Designing a nanobody against a helical face of an Hpt domain

A flat helical surface that mixes grease with charge poses an awkward problem for a binder. Leucines offer a place to bury hydrophobic side chains, but acidic and basic residues are scattered around them, so a side chain that suits one spot may be badly placed a few ångströms away. The binder has to cover the greasy patches, answer the charges with opposite ones, and leave no polar group stranded. The target here was an Hpt domain-containing protein from Dyella sp.; such domains typically relay phosphoryl groups in bacterial signalling. The binder was a nanobody, a single antibody domain that reaches its target mainly through three loops, the CDRs. Every structure and every effect on binding described below came from a prediction model's assessment of the interface, and nothing was measured at the bench.

Target sequence: MSPTNVNPASFARSAEVRKIFIRSCEADLRAILHAWEQQDKDDLLKRLHALKGALIVFRAGDAAALCEQFEEDLRKHSLPACEGALLQLDRALRDLIDSYQ

Starting nanobody sequence: QVQLVETGGGLVQAGGSLRLSCAASGNSVSSYSMGWYRQAPGKQRELVAAIMRGGKTIYADSVQGRFTISRDNAKNAVYLQMNSLTPEDTAVYFCNARDFSLNISGGVEDYWGQGTQVTVSS

The predicted pose of the binder on its target:
Amino acid sequence: MSPTNVNPASFARSAEVRKIFIRSCEADLRAILHAWEQQDKDDLLKRLHALKGALIVFRAGDAAALCEQFEEDLRKHSLPACEGALLQLDRALRDLIDSYQ
Amino acid sequence: QVQLVETGGGLVQAGGSLRLSCAASGNSVSSYSMGWYRQAPGKQRELVAAIMRGGKTIYADSVQGRFTISRDNAKNAVYLQMNSLTPEDTAVYFCNARDFSLNISGGVEDYWGQGTQVTVSS
Repeated sequence: MSPTNVNPASFARSAEVRKIFIRSCEADLRAILHAWEQQDKDDLLKRLHALKGALIVFRAGDAAALCEQFEEDLRKHSLPACEGALLQLDRALRDLIDSYQ
Repeated sequence: QVQLVETGGGLVQAGGSLRLSCAASGNSVSSYSMGWYRQAPGKQRELVAAIMRGGKTIYADSVQGRFTISRDNAKNAVYLQMNSLTPEDTAVYFCNARDFSLNISGGVEDYWGQGTQVTVSS
């Protein structure tokens, strides 16, 4: 009798990795929204840079590009002018989070 | 579920003042960011003013110093006082309630009113 072709522990580890990534994305989104509510441009830039790095590692390139765009807007424009970029990123992150559920 | 109804729009002469009101029903909006947006014909809707649930306010550069947003959580309402109006302020003004709370389903939860027309004559 041969062993199974599938490693159950490997499947569990994949689900655990996805769960950790999702929790990290949720935490980052909360921090970004809080920084927006506080109108804290420096904290926004810090949070976006870190989130962008994580999104690249997990191959969420579309969301990473939105982080980059939001960072560029924040450097060039007043906070009210950047609301559109915030909302684009927020939707993309929530869609990403939902796709892993 | 939140329903928003704007009132207070109308015709006003340049240099005049107008106060918009937005009444919310269904749920309390005290934990929401409340905002006023405007849209002139052929233009995209733009943020005019917002008041965060913590009380911080933001204003578009074009209205800074002339417009004041406020909220009255006891009346479940938000207001926009508009002073020193110019014809460039002519637009449909929309109230927005935005819940930034994270949930499993879909993006930022938005509620919009039907809008109220503001017309500033020269």

Residues are numbered sequentially along each chain, so the nanobody numbers do not follow a standard antibody scheme. In the starting model, CDR3 covered the greasy part of the site. Binder F100 sat against target L33, L86 and L87, while binder L102 lay among target E26, L29, R30 and R94. Binder R98 formed a salt bridge with target E83. CDR2 covered a more polar edge: binder R53 paired with target E37, M52 rested on E37, K56 lay along Q38, and I58 touched Q39 and P80. From the framework, binder Y37 hydrogen-bonded to target E83 and L47 rested against P80 and E83. This design was the first running best, and each mutant was compared with the running best of its moment.

The first mutant carried G106→H, in CDR3. The substitution was predicted to be neutral, and the running best was kept. The backbone of G106 had hydrogen-bonded to target D98; the backbone of H106 hydrogen-bonded to target R94 instead, and binder I104 gained a contact with target I97. One backbone bond was exchanged for another, which may be why little changed overall.

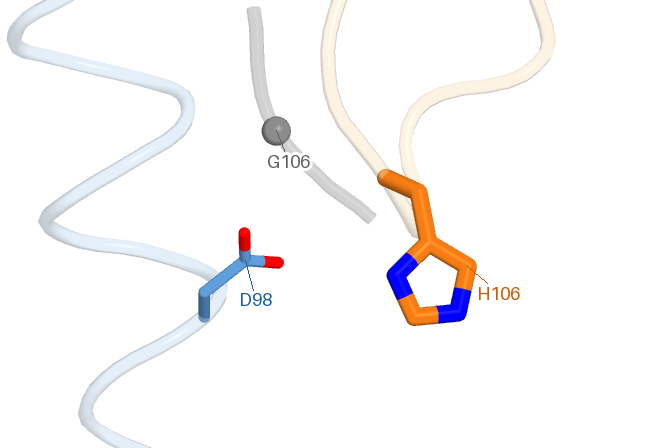
Close-up of G106→H, the old binder laid onto the new pose, with the old side chain in gray, the new one in orange and target D98 in blue. These views use one predicted model apiece and draw its polar contacts as dashes; the description keeps to bonds found in a majority of the models.

The next mutant combined R53→Y + Y59→F, both in CDR2. Predicted affinity decreased sharply, and the running best stayed in place. R53 had held a salt bridge with target E37, whereas Y59 had only grazed P80. With both substitutions the model could not settle on a reliable binding pose, so no new contacts can be read. Tyrosine has no positive charge to offer E37, a likely part of the loss, though the pair was never separated.

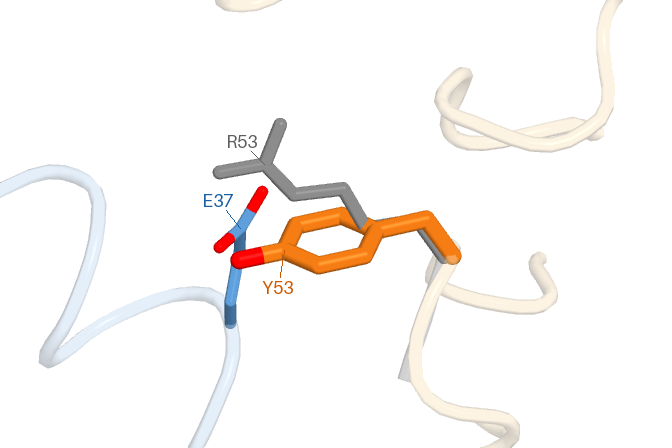
Close-up of R53→Y, the variant laid onto the earlier design's pose, with target E37.

A further double mutant paired K56→Y in CDR2 with L102→Y in CDR3. The predicted effect was strongly negative, and the substitutions were dropped. K56 had lain along target Q38, and L102 had been in contact with target E26, L29, R30 and R94. Again the predicted complex lost its definition. Two aromatic rings had replaced one long charged chain and one compact greasy one, and the result cannot say which exchange mattered more.

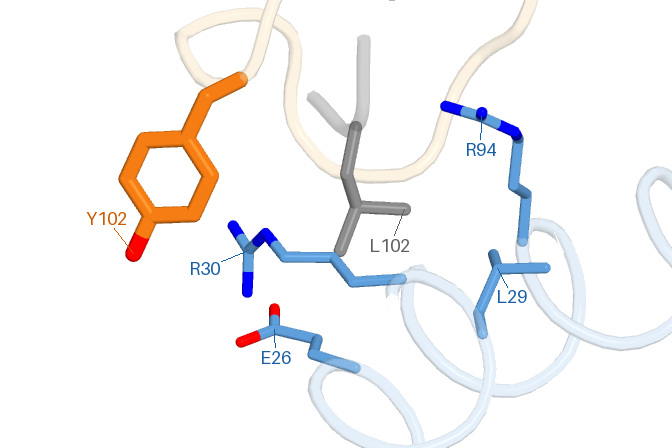
Close-up of L102→Y, the variant laid onto the earlier design's pose, with target E26, L29, R30 and R94.

D99→A + L102→D came next, both in CDR3. Together they were predicted to improve binding, and this mutant became the running best. Residue 99 had no steady contact with the target before or after. At 102, the leucine's contacts with E26, L29, R30 and R94 gave way to a hydrogen bond from the D102 backbone to target R30. Nearby, F100 gained contact with target D90, and I104 with R94 and I97. An acidic residue near the basic R30 and R94 is plausibly favorable, but no salt bridge appeared in the model, and the share owed to D99→A is unknown.

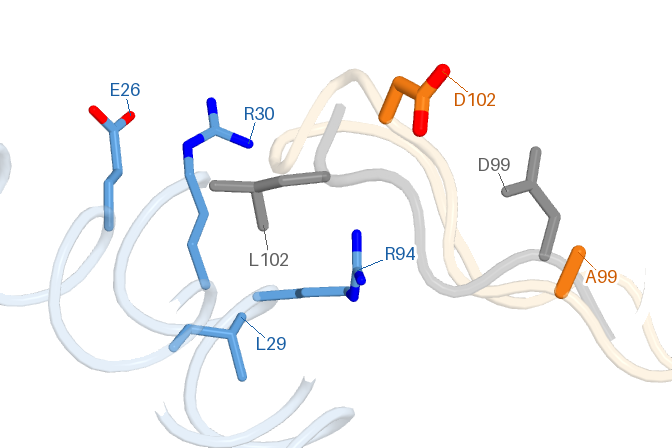
Close-up of D99→A and L102→D, with target E26, L29, R30 and R94.

On this new background, K56→S shortened a CDR2 side chain. The substitution was predicted to be highly deleterious, and the running best was unchanged. K56 had rested along target Q38; with S56 the pose became too uncertain to interpret. Serine is much shorter and uncharged, so it probably could not replace the lysine's reach across this polar edge.

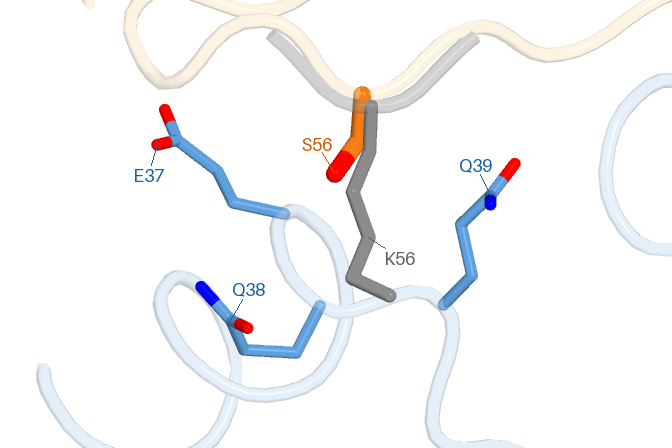
Close-up of K56→S, with target E37, Q38 and Q39.

G107→S added a small side chain to CDR3. It was predicted to impair binding, by a clear but not drastic margin, and was not kept. G107 had made only slight contact with target R94, and S107 made no steady contact at all. Glycine's lack of a side chain gives a loop unusual freedom, and losing that freedom may have cost something here.

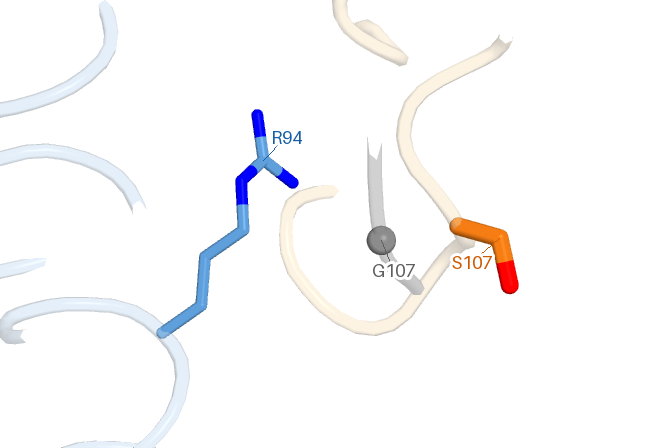
Close-up of G107→S, with target R94.

The following mutant joined K56→R in CDR2 to V108→I in CDR3. Predicted affinity decreased, and the running best was retained. R56 kept the contact with target Q38 and added Q39, while I108 sat more firmly against target D90 than V108 had. The contacts therefore look as full as before or fuller, and they do not explain the loss. Nor can it be assigned to either substitution.

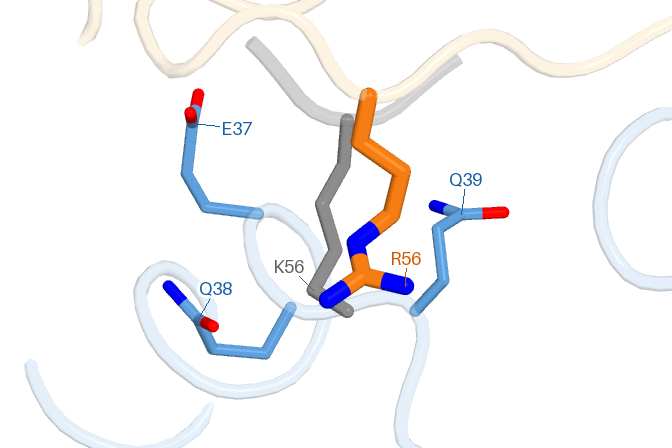
Close-up of K56→R, with target E37, Q38 and Q39.

I58→D put an acid into CDR2. The predicted effect was strongly negative, and the isoleucine stayed. I58 had been in contact with target Q39 and P80, and with D58 the model gave no trustworthy placement. A negative charge had no evident positive partner at this spot, which is a reasonable, though inferred, explanation.

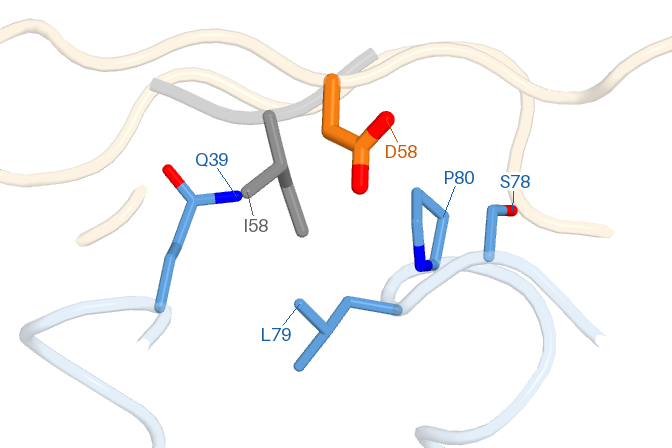
Close-up of I58→D, with target Q39, S78, L79 and P80.

M52→H exchanged a flexible greasy side chain in CDR2 for a polar ring. Predicted affinity fell steeply, and the running best did not change. M52 had rested against target E37; the predicted interface around H52 was too poorly defined to show what replaced that contact. The ring may simply have been a poor substitute for methionine's slender, hydrophobic chain.

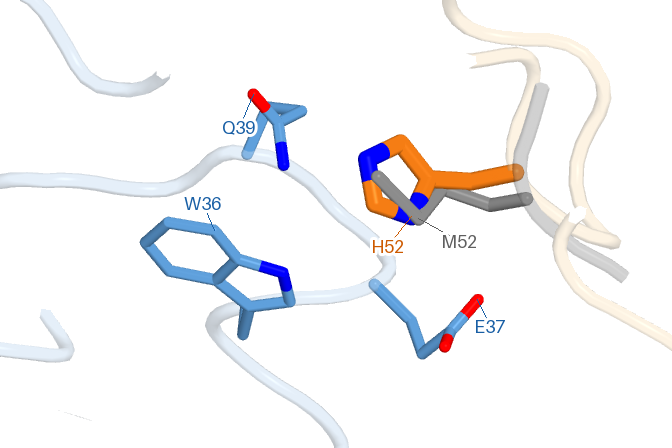
Close-up of M52→H, with target W36, E37 and Q39.

G107→N returned to the CDR3 glycine with a larger polar side chain. It was predicted to be severely deleterious, and the glycine was kept. The slight contact between G107 and target R94 was no longer readable, because the pose itself had become unreliable. G107→S had also been predicted to weaken binding, though less, so both results fit a position with little tolerance for a side chain.

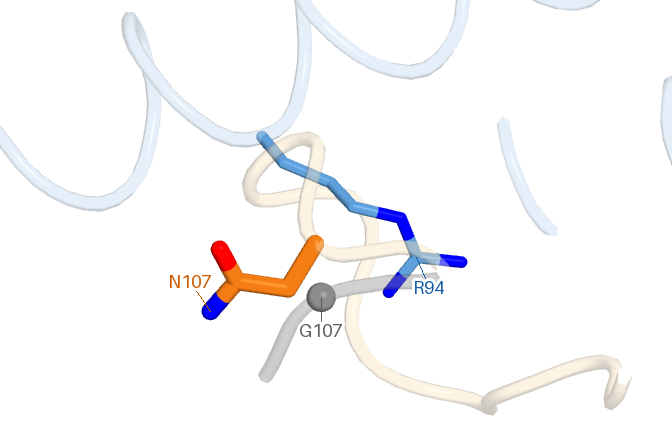
Close-up of G107→N, the variant laid onto the earlier design's pose, with target R94.

G54→S made a similar small addition, this time in CDR2. The predicted loss of affinity was large, and the substitution was not adopted. G54 had only brushed target E37, and S54 left the model without a dependable pose. So small a contact cannot account for so large an effect; lost loop flexibility is one possible reason.

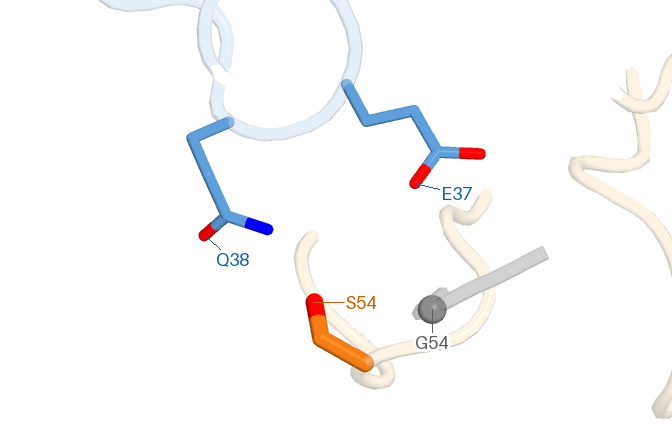
Close-up of G54→S, with target E37 and Q38.

R98→L + S101→G altered CDR3 at two places. Binding was predicted to be badly impaired, and the running best stood. R98 had formed a salt bridge with target E83 and touched L87, while S101 had made marginal contact with R94. Neither replacement had a well-defined position in the model. Leucine could still have met L87, but it has no charge for E83, a probable contributor to the loss. The share due to S101→G remains open.

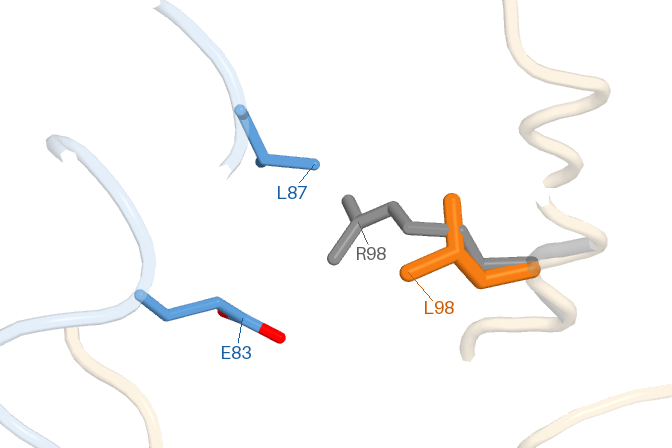
Close-up of R98→L, the variant laid onto the earlier design's pose, with target E83 and L87.

F100→T replaced the main aromatic side chain of CDR3 with a small, partly polar one. The substitution was predicted to be strongly deleterious, and F100 was kept. The phenylalanine had been in contact with target L33, L87 and D90; with T100 the arrangement could no longer be assigned. Threonine offers far less hydrophobic surface to the leucines, which probably explains much of the drop.

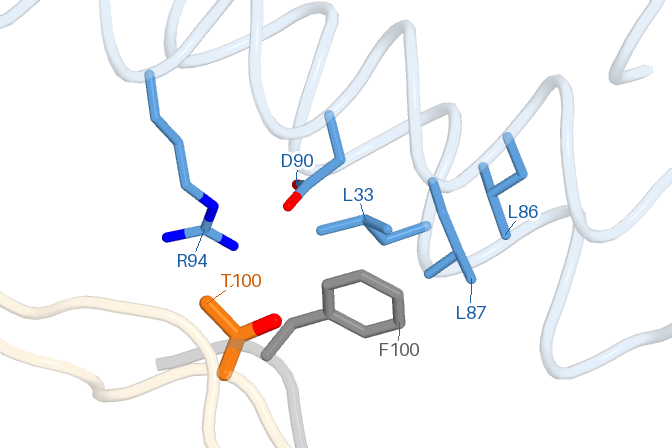
Close-up of F100→T, the variant laid onto the earlier design's pose, with target L33, L86, L87, D90 and R94.

M52→L tested a second replacement at this CDR2 position, greasy like the original. Predicted affinity decreased, less severely than with histidine, and the methionine remained. L52 kept the contact with target E37 and gained one with Q39, so the contacts do not explain the result. Leucine is branched and less flexible than methionine, and its fit may have been poorer for that reason.

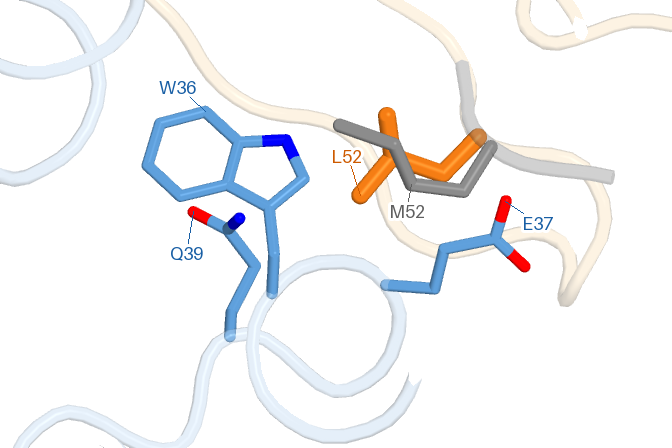
Close-up of M52→L, with target W36, E37 and Q39.

N103→G removed a side chain from CDR3. The predicted effect was negative, and the running best was carried on unchanged. N103 had barely met target R94, and the backbone of G103 formed a hydrogen bond to that same residue. Binder S33 also gained a hydrogen bond to target E37. Against these gains, binder I104 lost its contacts with target L29, R30 and R94. That lost hydrophobic cover may have outweighed the new bonds, perhaps because glycine loosened the loop.

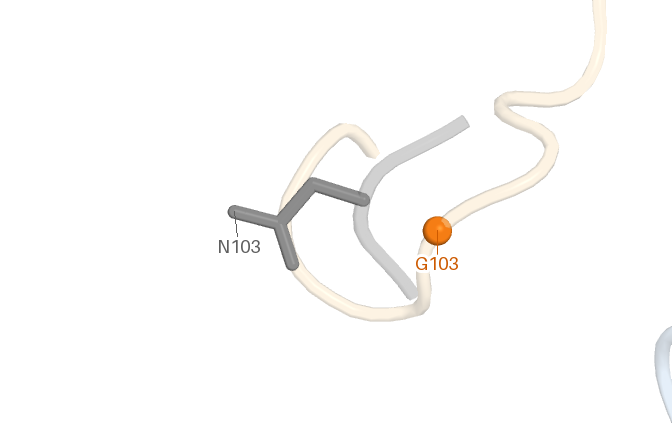
Close-up of N103→G; no target residue is close enough to be drawn.

I58→S placed a small, neutral polar side chain where aspartate had been tried. Binding was predicted to improve greatly, and the mutant became the running best. S58 kept contact with target P80 and formed a hydrogen bond to target Q39, which the isoleucine could not do. Around it, L47 gained contact with E83, M52 with Q39 and F100 with L86. Serine's polarity without charge suits Q39, and this is consistent with the poor prediction for aspartate.

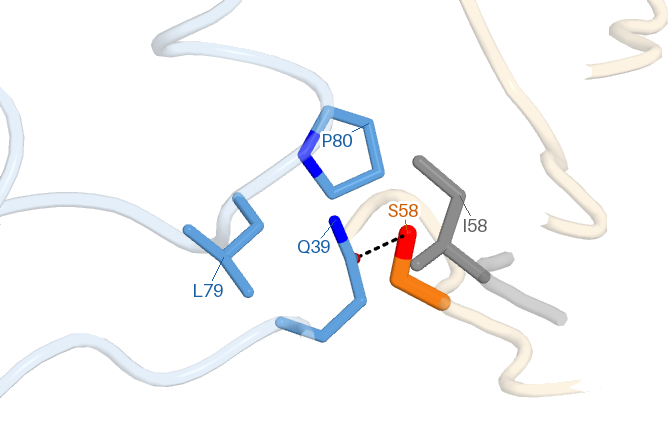
Close-up of I58→S, with target Q39, L79 and P80.

R98→K, in CDR3, exchanged one basic side chain for another on that improved background. It was predicted to be beneficial, and the mutant was carried forward. R98 had made a salt bridge with target E83 and touched L87. K98 stayed in contact with both residues, although the model no longer showed the salt bridge, and I104 lost its contact with target L29. The contacts do not explain the gain. What can be said is that lysine preserved the positive charge facing E83.

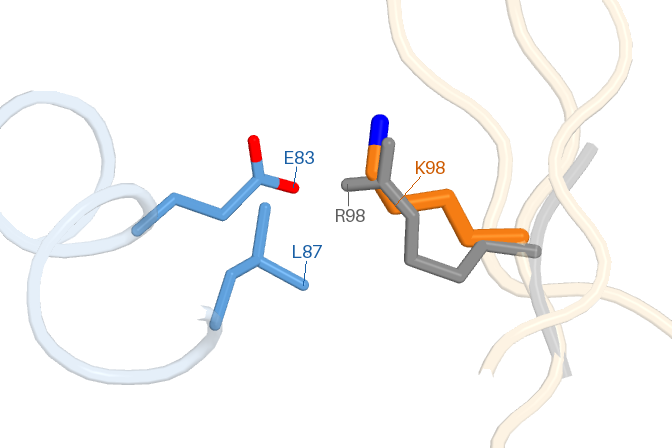
Close-up of R98→K, with target E83 and L87.

The overall best design was therefore this last mutant, which differed from the starting nanobody by I58→S, R98→K, D99→A and L102→D. Its predicted affinity was much greater than that of the start, and its modelled interface was well defined.

Final nanobody sequence: QVQLVETGGGLVQAGGSLRLSCAASGNSVSSYSMGWYRQAPGKQRELVAAIMRGGKTSYADSVQGRFTISRDNAKNAVYLQMNSLTPEDTAVYFCNAKAFSDNISGGVEDYWGQGTQVTVSS

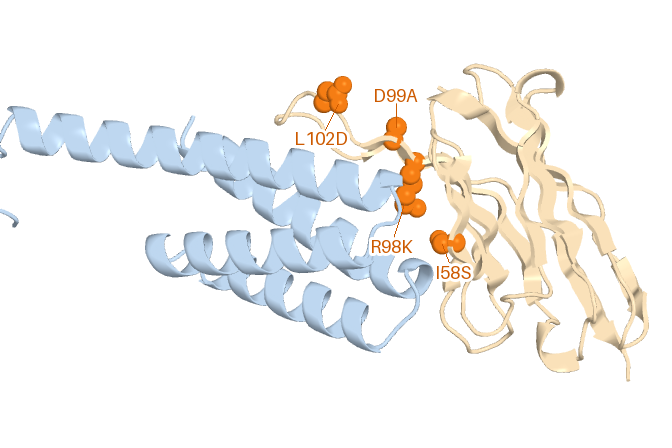
The whole final complex, with the target in pale blue, the binder in pale orange, and the side chains that differ from the start as orange spheres.

Taken together, the predictions favor a binder that treats this surface as distinct neighborhoods. At the center, position 100 needs a large hydrophobic side chain: F100 lay against target L33, L86, L87 and D90, and threonine fared badly there. Beside it, position 98 favors a basic residue facing target E83, with lysine predicted to be better than arginine. Leucine did poorly, though only in company with S101→G. At 102, aspartate near target R30 belonged to a favorable pair, so its own contribution is unproven, and tyrosine was tested only within an unfavorable pair.

Along the CDR2 edge, position 58 wants something small, polar and uncharged to meet target Q39 and P80; serine was favored over isoleucine, and aspartate was strongly disfavored. Position 52 favors methionine over leucine and especially histidine. K56 is worth keeping beside target Q38 and Q39: serine alone was costly, and arginine and tyrosine appeared only in unfavorable pairs. R53, which pairs with target E37, also seems worth keeping, with the caution that its replacement was tested alongside Y59→F.

The loops themselves need care. The predictions favor leaving G54 and G107 as glycines and N103 as asparagine, whereas G106 tolerated histidine without clear gain or loss. The broad things to avoid are removing the positive charges that face target E37 and E83, shrinking the aromatic anchor over the leucines, and adding side chains to glycines that the loops may need for their shape. A fuller set of contacts was also an imperfect guide: M52→L gained a contact and was still predicted to bind less well, while R98→K lost a salt bridge and was predicted to bind better.